User: The target is Escherichia coli small ribosomal subunit protein uS8: MSMQDPIADMLTRIRNGQAANKAAVTMPSSKLKVAIANVLKEEGFIEDFKVEGDTKPELELTLKYFQGKAVVESIQRVSRPGLRIYKRKDELPKVMAGLGIAVVSTSKGVMTDRAARQAGLGGEIICYVA
The starting antibody Fv is: VH: QVQLVQSGAEVKKPGASVKVSCKAFGYTSTVYAIHWVRQAPGQGLEWVGWISMFKDITNYAQKFQGRVTMTRDTSISTAYMELSRLRSDDTAVYYCARNDIFSQYFDIWGQGTMVTVSS VL: DIQMTQSPSSVSASVGDRVTIACRASESVGIWVNWYQQRPGKAPQLLIYAASNLQSGVPSRFSGSGSGTDFTLTINSLQPEDFATYYCQQLDETRSTFGGGTKLEIK

The predicted pose of the binder on its target:
Amino acid sequence: MSMQDPIADMLTRIRNGQAANKAAVTMPSSKLKVAIANVLKEEGFIEDFKVEGDTKPELELTLKYFQGKAVVESIQRVSRPGLRIYKRKDELPKVMAGLGIAVVSTSKGVMTDRAARQAGLGGEIICYVA
Amino acid sequence: QVQLVQSGAEVKKPGASVKVSCKAFGYTSTVYAIHWVRQAPGQGLEWVGWISMFKDITNYAQKFQGRVTMTRDTSISTAYMELSRLRSDDTAVYYCARNDIFSQYFDIWGQGTMVTVSS
Amino acid sequence: DIQMTQSPSSVSASVGDRVTIACRASESVGIWVNWYQQRPGKAPQLLIYAASNLQSGVPSRFSGSGSGTDFTLTINSLQPEDFATYYCQQLDETRSTFGGGTKLEIK
């Protein structure tokens, strides 16, 4: 768990939670984590998420399983504090259709590689999910 | 380290079918696709299609729709390509190649399988 | 499907020469063109991905450039082991197309 990369910590908690067959994982909330959680939910990788608490809000992700198997097969940090990865709209990764997504932080919010490309936006490549 | 090993050469008559295998060694993940590419003698590379090794998704080149079927057996890390209603112009070396789904290139190729279709 | 037009179909050059091979896509493909080298009797091998990135282990005399529809592979200071056929490839999220190939012959 890295204090220098809270997003890498988020992704690790998801991986470890699924490996342990947990119903949910929790972490300190942030705007970026919530935005990522929303993309994961909309793309069907997690069941739901919620934020609770006032002074130290906690983000809870409800993990998703299909026929006893975790839905997320792979989730990997791409951009990191020591080496940020930014791509122009014509350089966005084209993840194979139906197999996964790249989560991109753009000037118009956090979205999938496909959504960013359709919007004509580049951005920071946060993670790969399959 | 990682490699793809294909089944041996095949000789077939027109109208028959052929099934070529591609077994993966040294892989620790299933998050990839196997592409099939053929090369007729003295000719260039022609893409046939791909199969996911972790989801039930395939994609075939239009030219091969209706004649090609790609399958997999994940318990032995093997992909298959079956081509039916063979004709003499299907004579080619058939390659399999790996595509990490987040990278848009073929980093590892099998050795090729010669399929000869003759009367 | 996207057509990939590769030129020339063959080229003869001497060791030490600079060789440029062109590839044109029938519609814009961004930077998503790869280059492969195929030596006689062998499977293709990746040289360059995403227009300009050298694969690990590829000599620096190889370079690629281009975006949109026009792409080039350049070999600076041609070596005897570069005798091979070179293919460009478009690969998107669903389909792929190869160029017709360029056979490089050493004089």
């Amino acid at each position: 768990m890295s204090m220098q990369d809270p997003i890498a910590d988020m992704l690790t908690r998801i991986r470890n939670g699924q490996a342990a067959n947990k119903a949910a994982v929790t972490m300190p909330s942030s705007k970026l984590k919530v935005a990522i959680a929303n993309v994961l939910k909309e793309e069907g990788f997690i069941e739901d998420f919620k934020v609770e608490g006032d002074t130290k809000p906690e983000l809870e992700l409800t993990l998703k399983y299909f026929q006893g198997k975790a839905v997320v097969e792979s989730i990997q940090r791409v951009s990191r504090p020591g080496l940020r990865i930014y791509k122009r709209k014509d350089e966005l990764p084209k993840v194979m259709a139906g197999l996964g997504i790249a989560v991109v932080s753009t000037s118009k919010g956090v979205m999938t590689d496909r959504a960013a490309r359709q919007a004509g936006l580049g951005g920071e490549i946060i993670c790969y999910v399959a | 380290q990682v490699q793809l090993v294909q089944s041996g050469a095949e000789v077939k008559k027109p109208g028959a079918s052929v099934k070529v295998s591609c077994k993966a060694f040294g892989y620790t993940s299933t998050v990839y696709a196997i592409h099939w590419v053929r090369q007729a003698p003295g000719q260039g590379l022609e893409w046939v299609g791909w199969i996911s090794m972790f989801k039930d998704i395939t994609n075939y080149a239009q030219k091969f729709q209706g004649r090609v079927t790609m399958t997999r057996d994940t318990s032995i890390s093997t992909a298959y390509m079956e081509l039916s209603r063979l004709r003499s112009d299907d004579t080619a070396v058939y390659y399999c190649a790996r595509n990490d789904i987040f990278s848009q290139y073929f980093d590892i190729w099998g050795q090729g399988t010669m399929v000869t279709v003759s009367s | 499907d996207i057509q990939m037009t590769q030129s020339p179909s063959s080229v003869s050059a001497s060791v030490g020469d600079r060789v440029t091979i062109a590839c044109r896509a029938s519609e814009s493909v961004g930077i998503w063109v790869n280059w492969y080298q195929q030596r006689p009797g062998k499977a293709p091998q990746l040289l360059i991905y995403a227009a300009s990135n050298l694969q690990s282990g590829v000599p620096s005399r190889f370079s690629g450039s281009g975006s949109g529809t026009d792409f080039t592979l350049t070999i600076n200071s041609l070596q005897p082991e570069d005798f091979a056929t070179y293919y460009c490839q478009q690969l998107d999220e669903t389909r792929s197309t190869f160029g017709g190939g360029t056979k490089l012959e050493i004089k």
How does it sit on the target?

Model: All structures and binding effects here are computed, not measured. Numbering is sequential along each chain; H: and L: mark the antibody's heavy and light chains, and target residues have no prefix.

The Fv surrounds the target loop from Leu92 to Gly100. H:Trp50 and H:Ile101 cover Met96 and Leu99, while H:Phe102 reaches the strand ending at Ala130. L:Trp32 lies against Glu91 and Lys94, and L:Glu93 pairs with Arg114 and Arg117.

User: What does L:T94Y do?

Model: L:Thr94, in CDR-L3, only grazes Ala97. The substitution is predicted to improve binding and enters the parent sequence. Tyrosine rests against Ala97 and hydrogen-bonds to Arg114, probably because its ring carries a hydroxyl farther than threonine can.

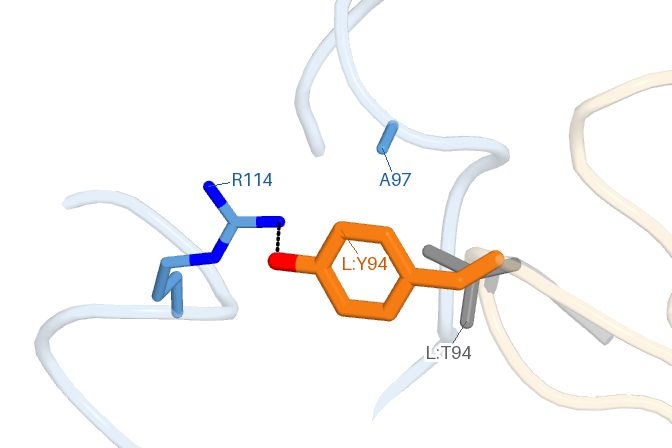
L:T94Y beside Ala97 and Arg114, with the old side chain gray, the new one orange and target residues blue. These views use one predicted model apiece and draw its polar contacts as dashes; only those that persist from model to model count as bonds in the text.

User: And H:F102L?

Model: H:Phe102, in CDR-H3, lies across Val95, Tyr128, Val129 and Ala130. The modelled interface deteriorates, so phenylalanine stays. Leucine keeps only Tyr128, and H:Ile101 and L:Glu93 lose their packing against Met96, though the latter gains Val95. This hydrophobic patch seems to need a broad ring.

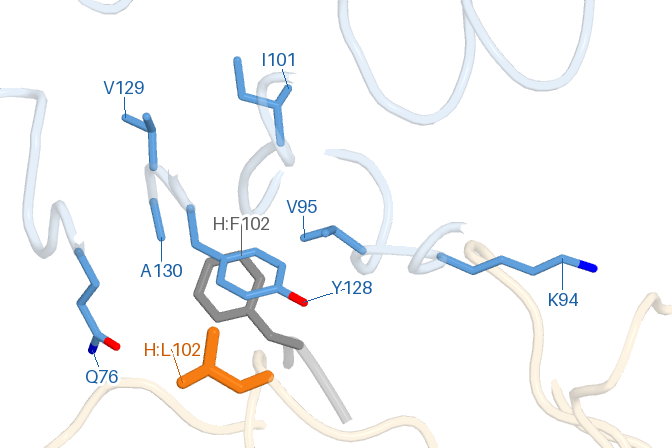
H:F102L with Val95, Tyr128, Val129 and Ala130.

User: What about H:F54N?

Model: H:Phe54, in CDR-H2, touches Glu73, Leu99 and Ala130. This substitution is predicted to be damaging and is dropped. Asparagine contacts and hydrogen-bonds to Glu73 but loses the other residues. In this loop context, the polar bond apparently cannot replace the nonpolar contact.

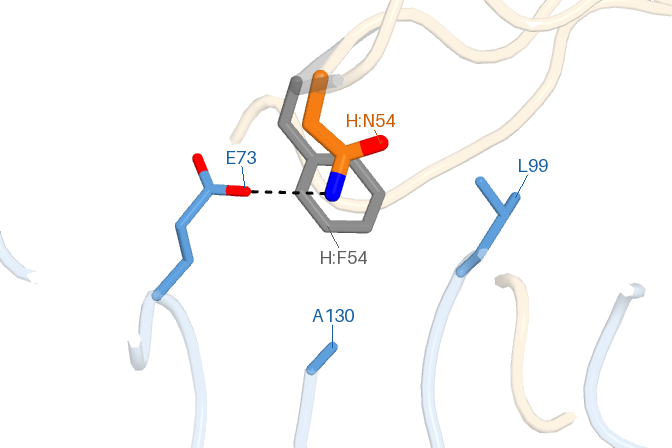
H:F54N with Glu73, Leu99 and Ala130.

User: How does the mutant with H:T30R and H:F54S fare?

Model: H:Thr30, in CDR-H1, hydrogen-bonds to Glu73, and H:Phe54 meets Glu73, Leu99 and Ala130. The pair is predicted to impair binding, leaving the parent sequence unchanged. Arginine forms a salt bridge with Glu73, which serine merely brushes. Losing the ring may be the cost, although neither substitution is isolated here.

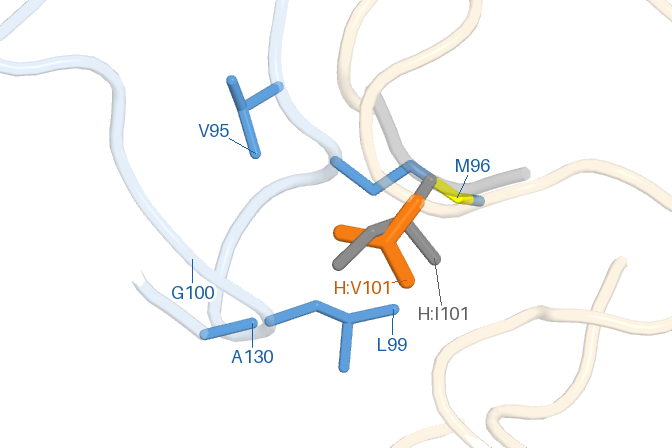
H:I101V with Val95, Met96 and Leu99.

User: Going back to the mutant that precedes that pair, what does H:I101V do?

Model: H:Ile101, in CDR-H3, touches Val95, Met96 and Leu99 and shares a backbone hydrogen bond with Met96. Valine is predicted to be tolerated, with no gain, so isoleucine stays. Only the Leu99 contact remains, and the contacts do not explain why that costs so little.

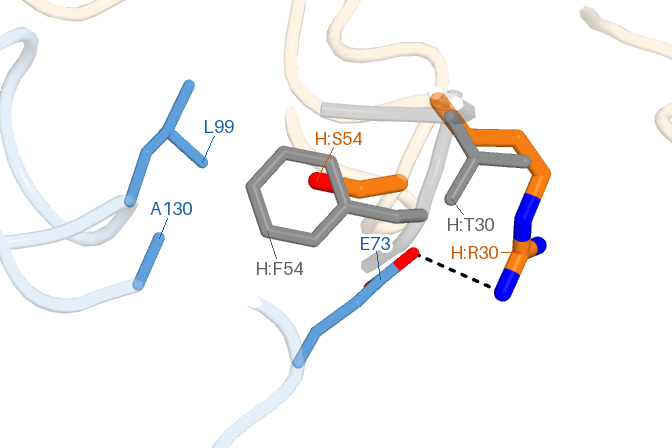
H:T30R and H:F54S with Glu73, Leu99 and Ala130.

User: What happens with H:F54I and H:F102I?

Model: H:Phe54 covers Glu73, Leu99 and Ala130, and H:Phe102 spans Val95 and Tyr128 through Ala130. The modelled interface deteriorates sharply, and neither is kept. H:Ile54 retains Glu73 and Leu99, but H:Ile102 holds only Tyr128. H:Trp50, H:Ser52 and H:Lys55 also lose their packing against Leu99. Branched side chains may fit poorly where the flat rings lie, unsettling their neighbours.

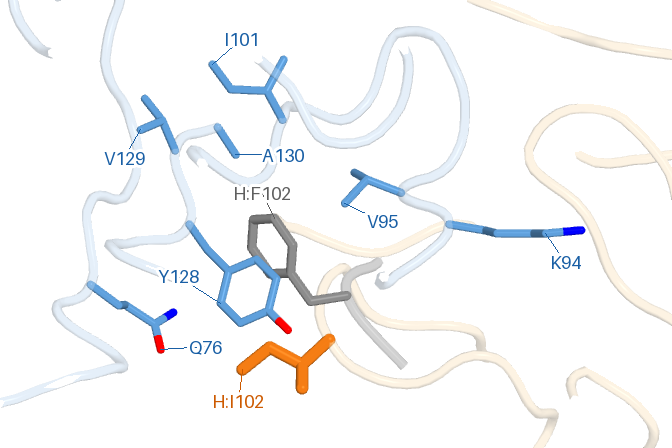
H:F102I with Val95, Tyr128, Val129 and Ala130.

User: And H:S52G, H:F54S and L:N53T together?

Model: H:Ser52 rests on Leu99, near H:Phe54 and its contacts with Glu73, Leu99 and Ala130. L:Asn53, in CDR-L2, has no lasting target contact. The combination is predicted to be advantageous and becomes the parent sequence.

H:Gly52 and H:Ser54 only skim the target, and L:Thr53 stays clear, so the contacts do not explain the gain. Glycine might let CDR-H2 settle in a way that makes the ring unnecessary, but no single substitution can take the credit.

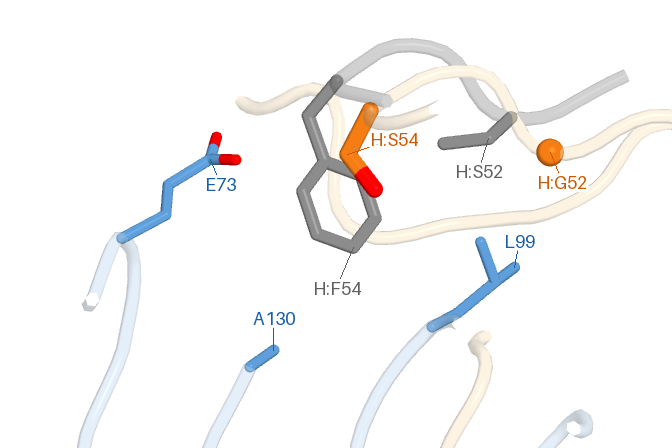
H:S52G and H:F54S with Glu73, Leu99 and Ala130.

User: What about H:I101Y, L:V29Q and L:E93W?

Model: H:Ile101 covers Met96 and Leu99, and L:Val29, in CDR-L1, grazes Lys94. L:Glu93, in CDR-L3, lies along Lys94, Met96 and Ala97 and forms salt bridges with Arg114 and Arg117. This mutant is predicted to impair binding severely and is discarded.

H:Tyr101 keeps its contacts and adds Ala130, while L:Gln29 still grazes Lys94. L:Trp93 touches Lys94 and Arg117 and preserves a backbone bond to Ala97, but the salt bridges vanish, as does the bond from L:Tyr94 to Arg114. Removing the negative charge beside these arginines is the likeliest cause, though it is not isolated.

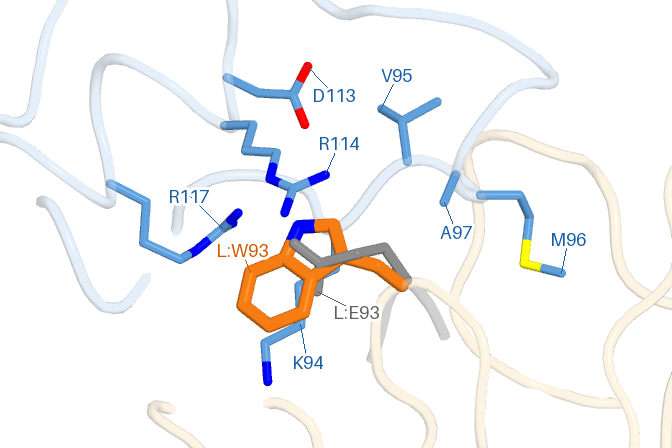
L:E93W with Lys94, Ala97, Arg114 and Arg117.

User: What does H:I57K do?

Model: H:Ile57, in CDR-H2, sits against Gly98 and Leu99. Predicted binding is essentially unchanged, and the parent sequence stands. Lysine touches the same residues, presumably through its hydrocarbon stem, while H:Lys55 loses its hydrogen bond to the Gly98 backbone.

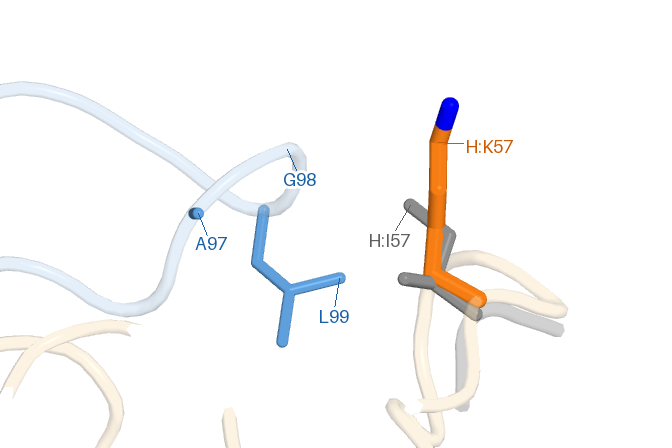
H:I57K with Ala97, Gly98 and Leu99.

User: How about H:T30R with H:D100N?

Model: H:Thr30 hydrogen-bonds to Glu73, and H:Asp100, in CDR-H3, makes no persistent target contact. The modelled interface improves, and both substitutions are carried forward. Arginine forms a salt bridge with Glu73, while asparagine remains off the target. Either the new charge pair or an indirect effect of neutralizing the aspartate could be responsible.

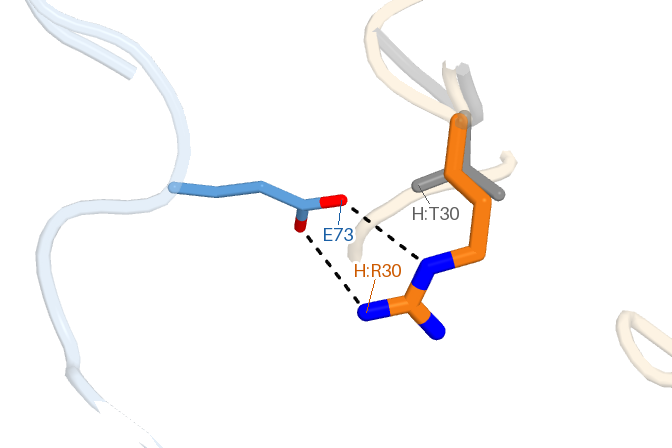
H:T30R beside Glu73.

User: And H:I57K in this parent sequence?

Model: H:Ile57 still contacts Gly98 and Leu99. The substitution is again predicted to be tolerated and is not adopted. Lysine now touches only Leu99, and H:Lys55 again loses its bond to Gly98. The added charge appears to find no partner.

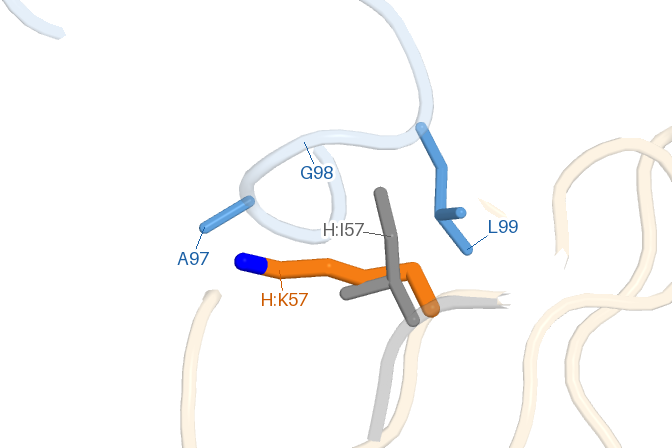
H:I57K near Ala97, Gly98 and Leu99.

User: What happens with H:W50S, H:I101A and H:F102Y?

Model: H:Trp50, in CDR-H2, covers Met96 and Leu99; H:Ile101 touches those and Val95; H:Phe102 spans Val95 and Tyr128 through Ala130. The set is predicted to be highly damaging and is dropped. The mutant cannot be placed reliably on the target, so its contacts are unknown. Shrinking both side chains around Met96 and Leu99 plausibly removes the hydrophobic centre of the interface.

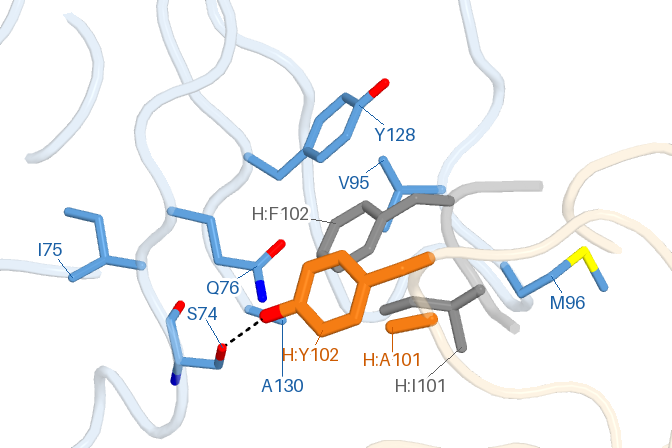
H:F102Y and H:I101A with Val95, Met96, Tyr128 and Ala130.

User: What about H:F102Y with L:I31N?

Model: H:Phe102 occupies the same patch, while L:Ile31, in CDR-L1, leans on Glu91 and shares a backbone hydrogen bond with Asp90. The modelled interface deteriorates, so the parent sequence stays. Tyrosine keeps Val95 and Tyr128 and bonds to the Ala130 backbone, but loses Val129. Asparagine hardly reaches Asp90 or Glu91. The loosened light-chain contact may contribute, though the effects are not separated.

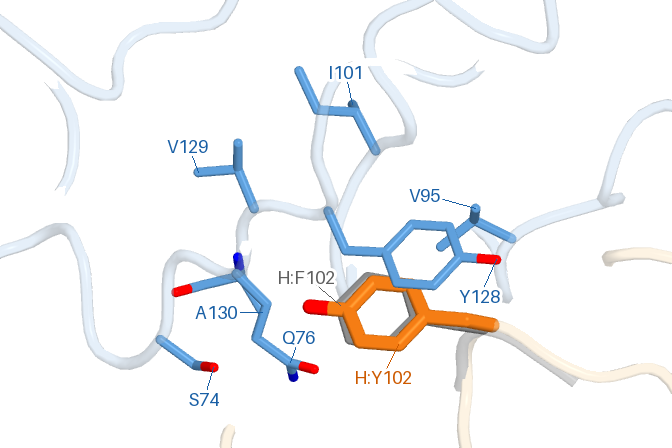
H:F102Y with Val95, Tyr128, Val129 and Ala130.

User: And L:L91F with L:Y94I?

Model: In CDR-L3, L:Leu91 lightly touches Lys94 and Met96, and L:Tyr94 rests on Ala97 and bonds to Arg114. This pair is predicted to impair binding greatly and is not kept. Phenylalanine presses against Met96, but isoleucine scarcely meets Ala97 or Arg114, and L:Glu93 loses its packing against Ala97. Like threonine, isoleucine is probably too short here; the added bulk of L:Phe91 could also disturb the loop.

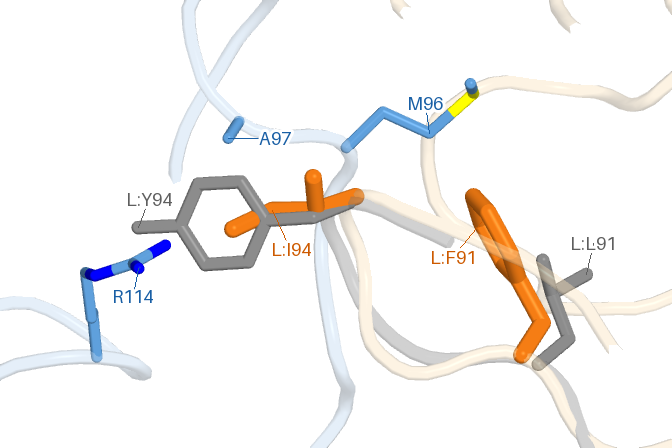
L:L91F and L:Y94I with Met96, Ala97 and Arg114.

User: How does H:I101V with H:F102Y fare?

Model: H:Ile101 contacts Val95, Met96 and Leu99, and H:Phe102 covers Val95 and Tyr128 through Ala130. The pair is predicted to be tolerated without advantage, so the parent sequence remains. Valine keeps Met96, Leu99 and the backbone bond to Met96. Tyrosine covers the whole patch and adds hydrogen bonds to Ser74 and Ala130. Preserving the ring seems to suffice, with the new bonds perhaps only repaying the cost of taking a hydroxyl out of water.

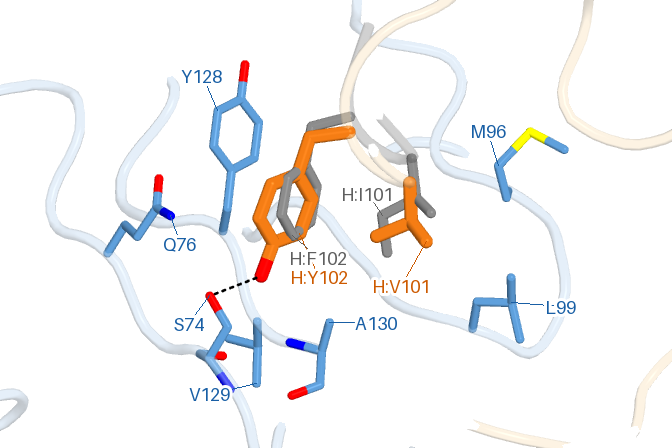
H:I101V and H:F102Y with Ser74, Met96, Leu99, Tyr128 and Ala130.

User: What does H:N99P do?

Model: H:Asn99, in CDR-H3, lies against Met96. Proline is predicted to be damaging and is rejected. It still touches Met96, as H:Ala33 and H:His35 now do, but H:Val31 loses Glu73, H:Ile57 loses Leu99 and H:Ile101 loses Val95. Its constrained backbone may shift how the heavy chain sits.

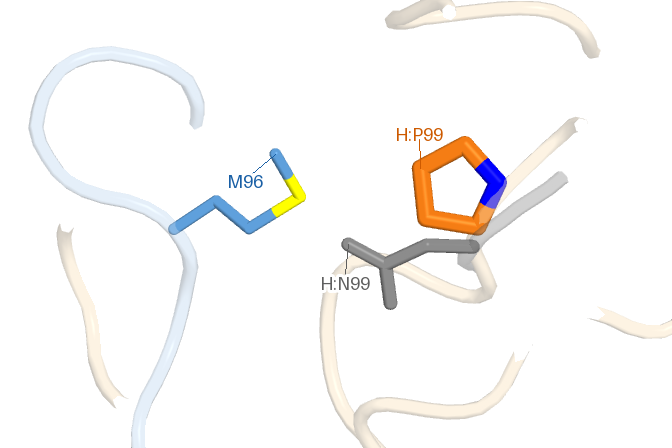
H:N99P beside Met96.

User: And the reversion H:R30T?

Model: H:Arg30 forms a salt bridge with Glu73. Predicted binding stays about level, and arginine is retained. Threonine makes no stable contact, and H:Val31 and H:Ile101 lose Glu73 and Val95, respectively. The salt bridge thus looks dispensable, suggesting that H:D100N contributes to the earlier gain.

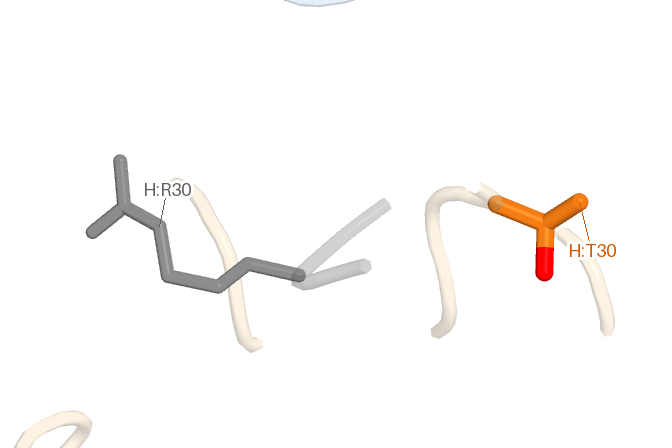
H:R30T, with the old binder laid onto the new pose and no target residue close enough to draw.

User: Which design is best overall?

Model: The best predicted design is: VH: QVQLVQSGAEVKKPGASVKVSCKAFGYTSRVYAIHWVRQAPGQGLEWVGWIGMSKDITNYAQKFQGRVTMTRDTSISTAYMELSRLRSDDTAVYYCARNNIFSQYFDIWGQGTMVTVSS VL: DIQMTQSPSSVSASVGDRVTIACRASESVGIWVNWYQQRPGKAPQLLIYAASTLQSGVPSRFSGSGSGTDFTLTINSLQPEDFATYYCQQLDEYRSTFGGGTKLEIK

It carries H:T30R, H:S52G, H:F54S, H:D100N, L:N53T and L:T94Y. Its interface is modelled with confidence, and its predicted binding is much better than the starting design's.

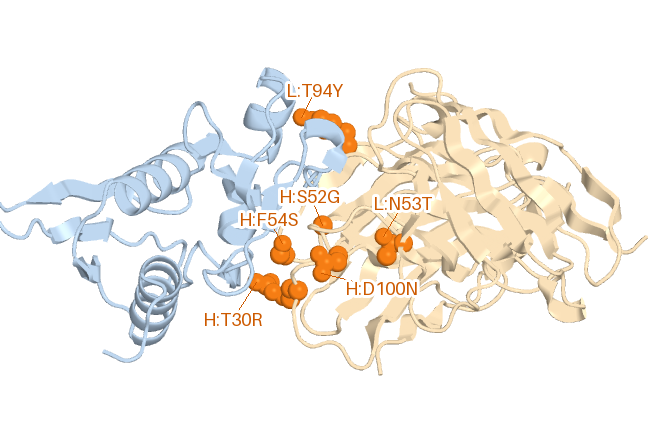
The final complex, with the target pale blue, the binder pale orange and side chains that differ from the start as orange spheres.

User: What does this target want from a binder?

Model: The predictions favor hydrophobic cover for Met96 and Leu99, from H:Trp50 and isoleucine or valine at H:101, beside an aromatic ring at H:102 spanning Val95 and Tyr128 through Ala130. On the light chain, they favor acidic L:Glu93 facing Arg114 and Arg117, L:Tyr94 reaching Ala97 and Arg114, and possibly L:Ile31 against Glu91. Support for H:Trp50, L:Glu93 and L:Ile31 comes only from combined substitutions.

Positions H:30 and H:57 are more permissive, and neutral asparagine appears preferable at H:100. Serine at H:54 is favored only alongside H:Gly52 and L:Thr53. The predictions argue against aliphatic residues at H:102, proline at H:99, short branched residues at L:94, losing the charge at L:93, and shrinking H:Trp50 and H:Ile101 together.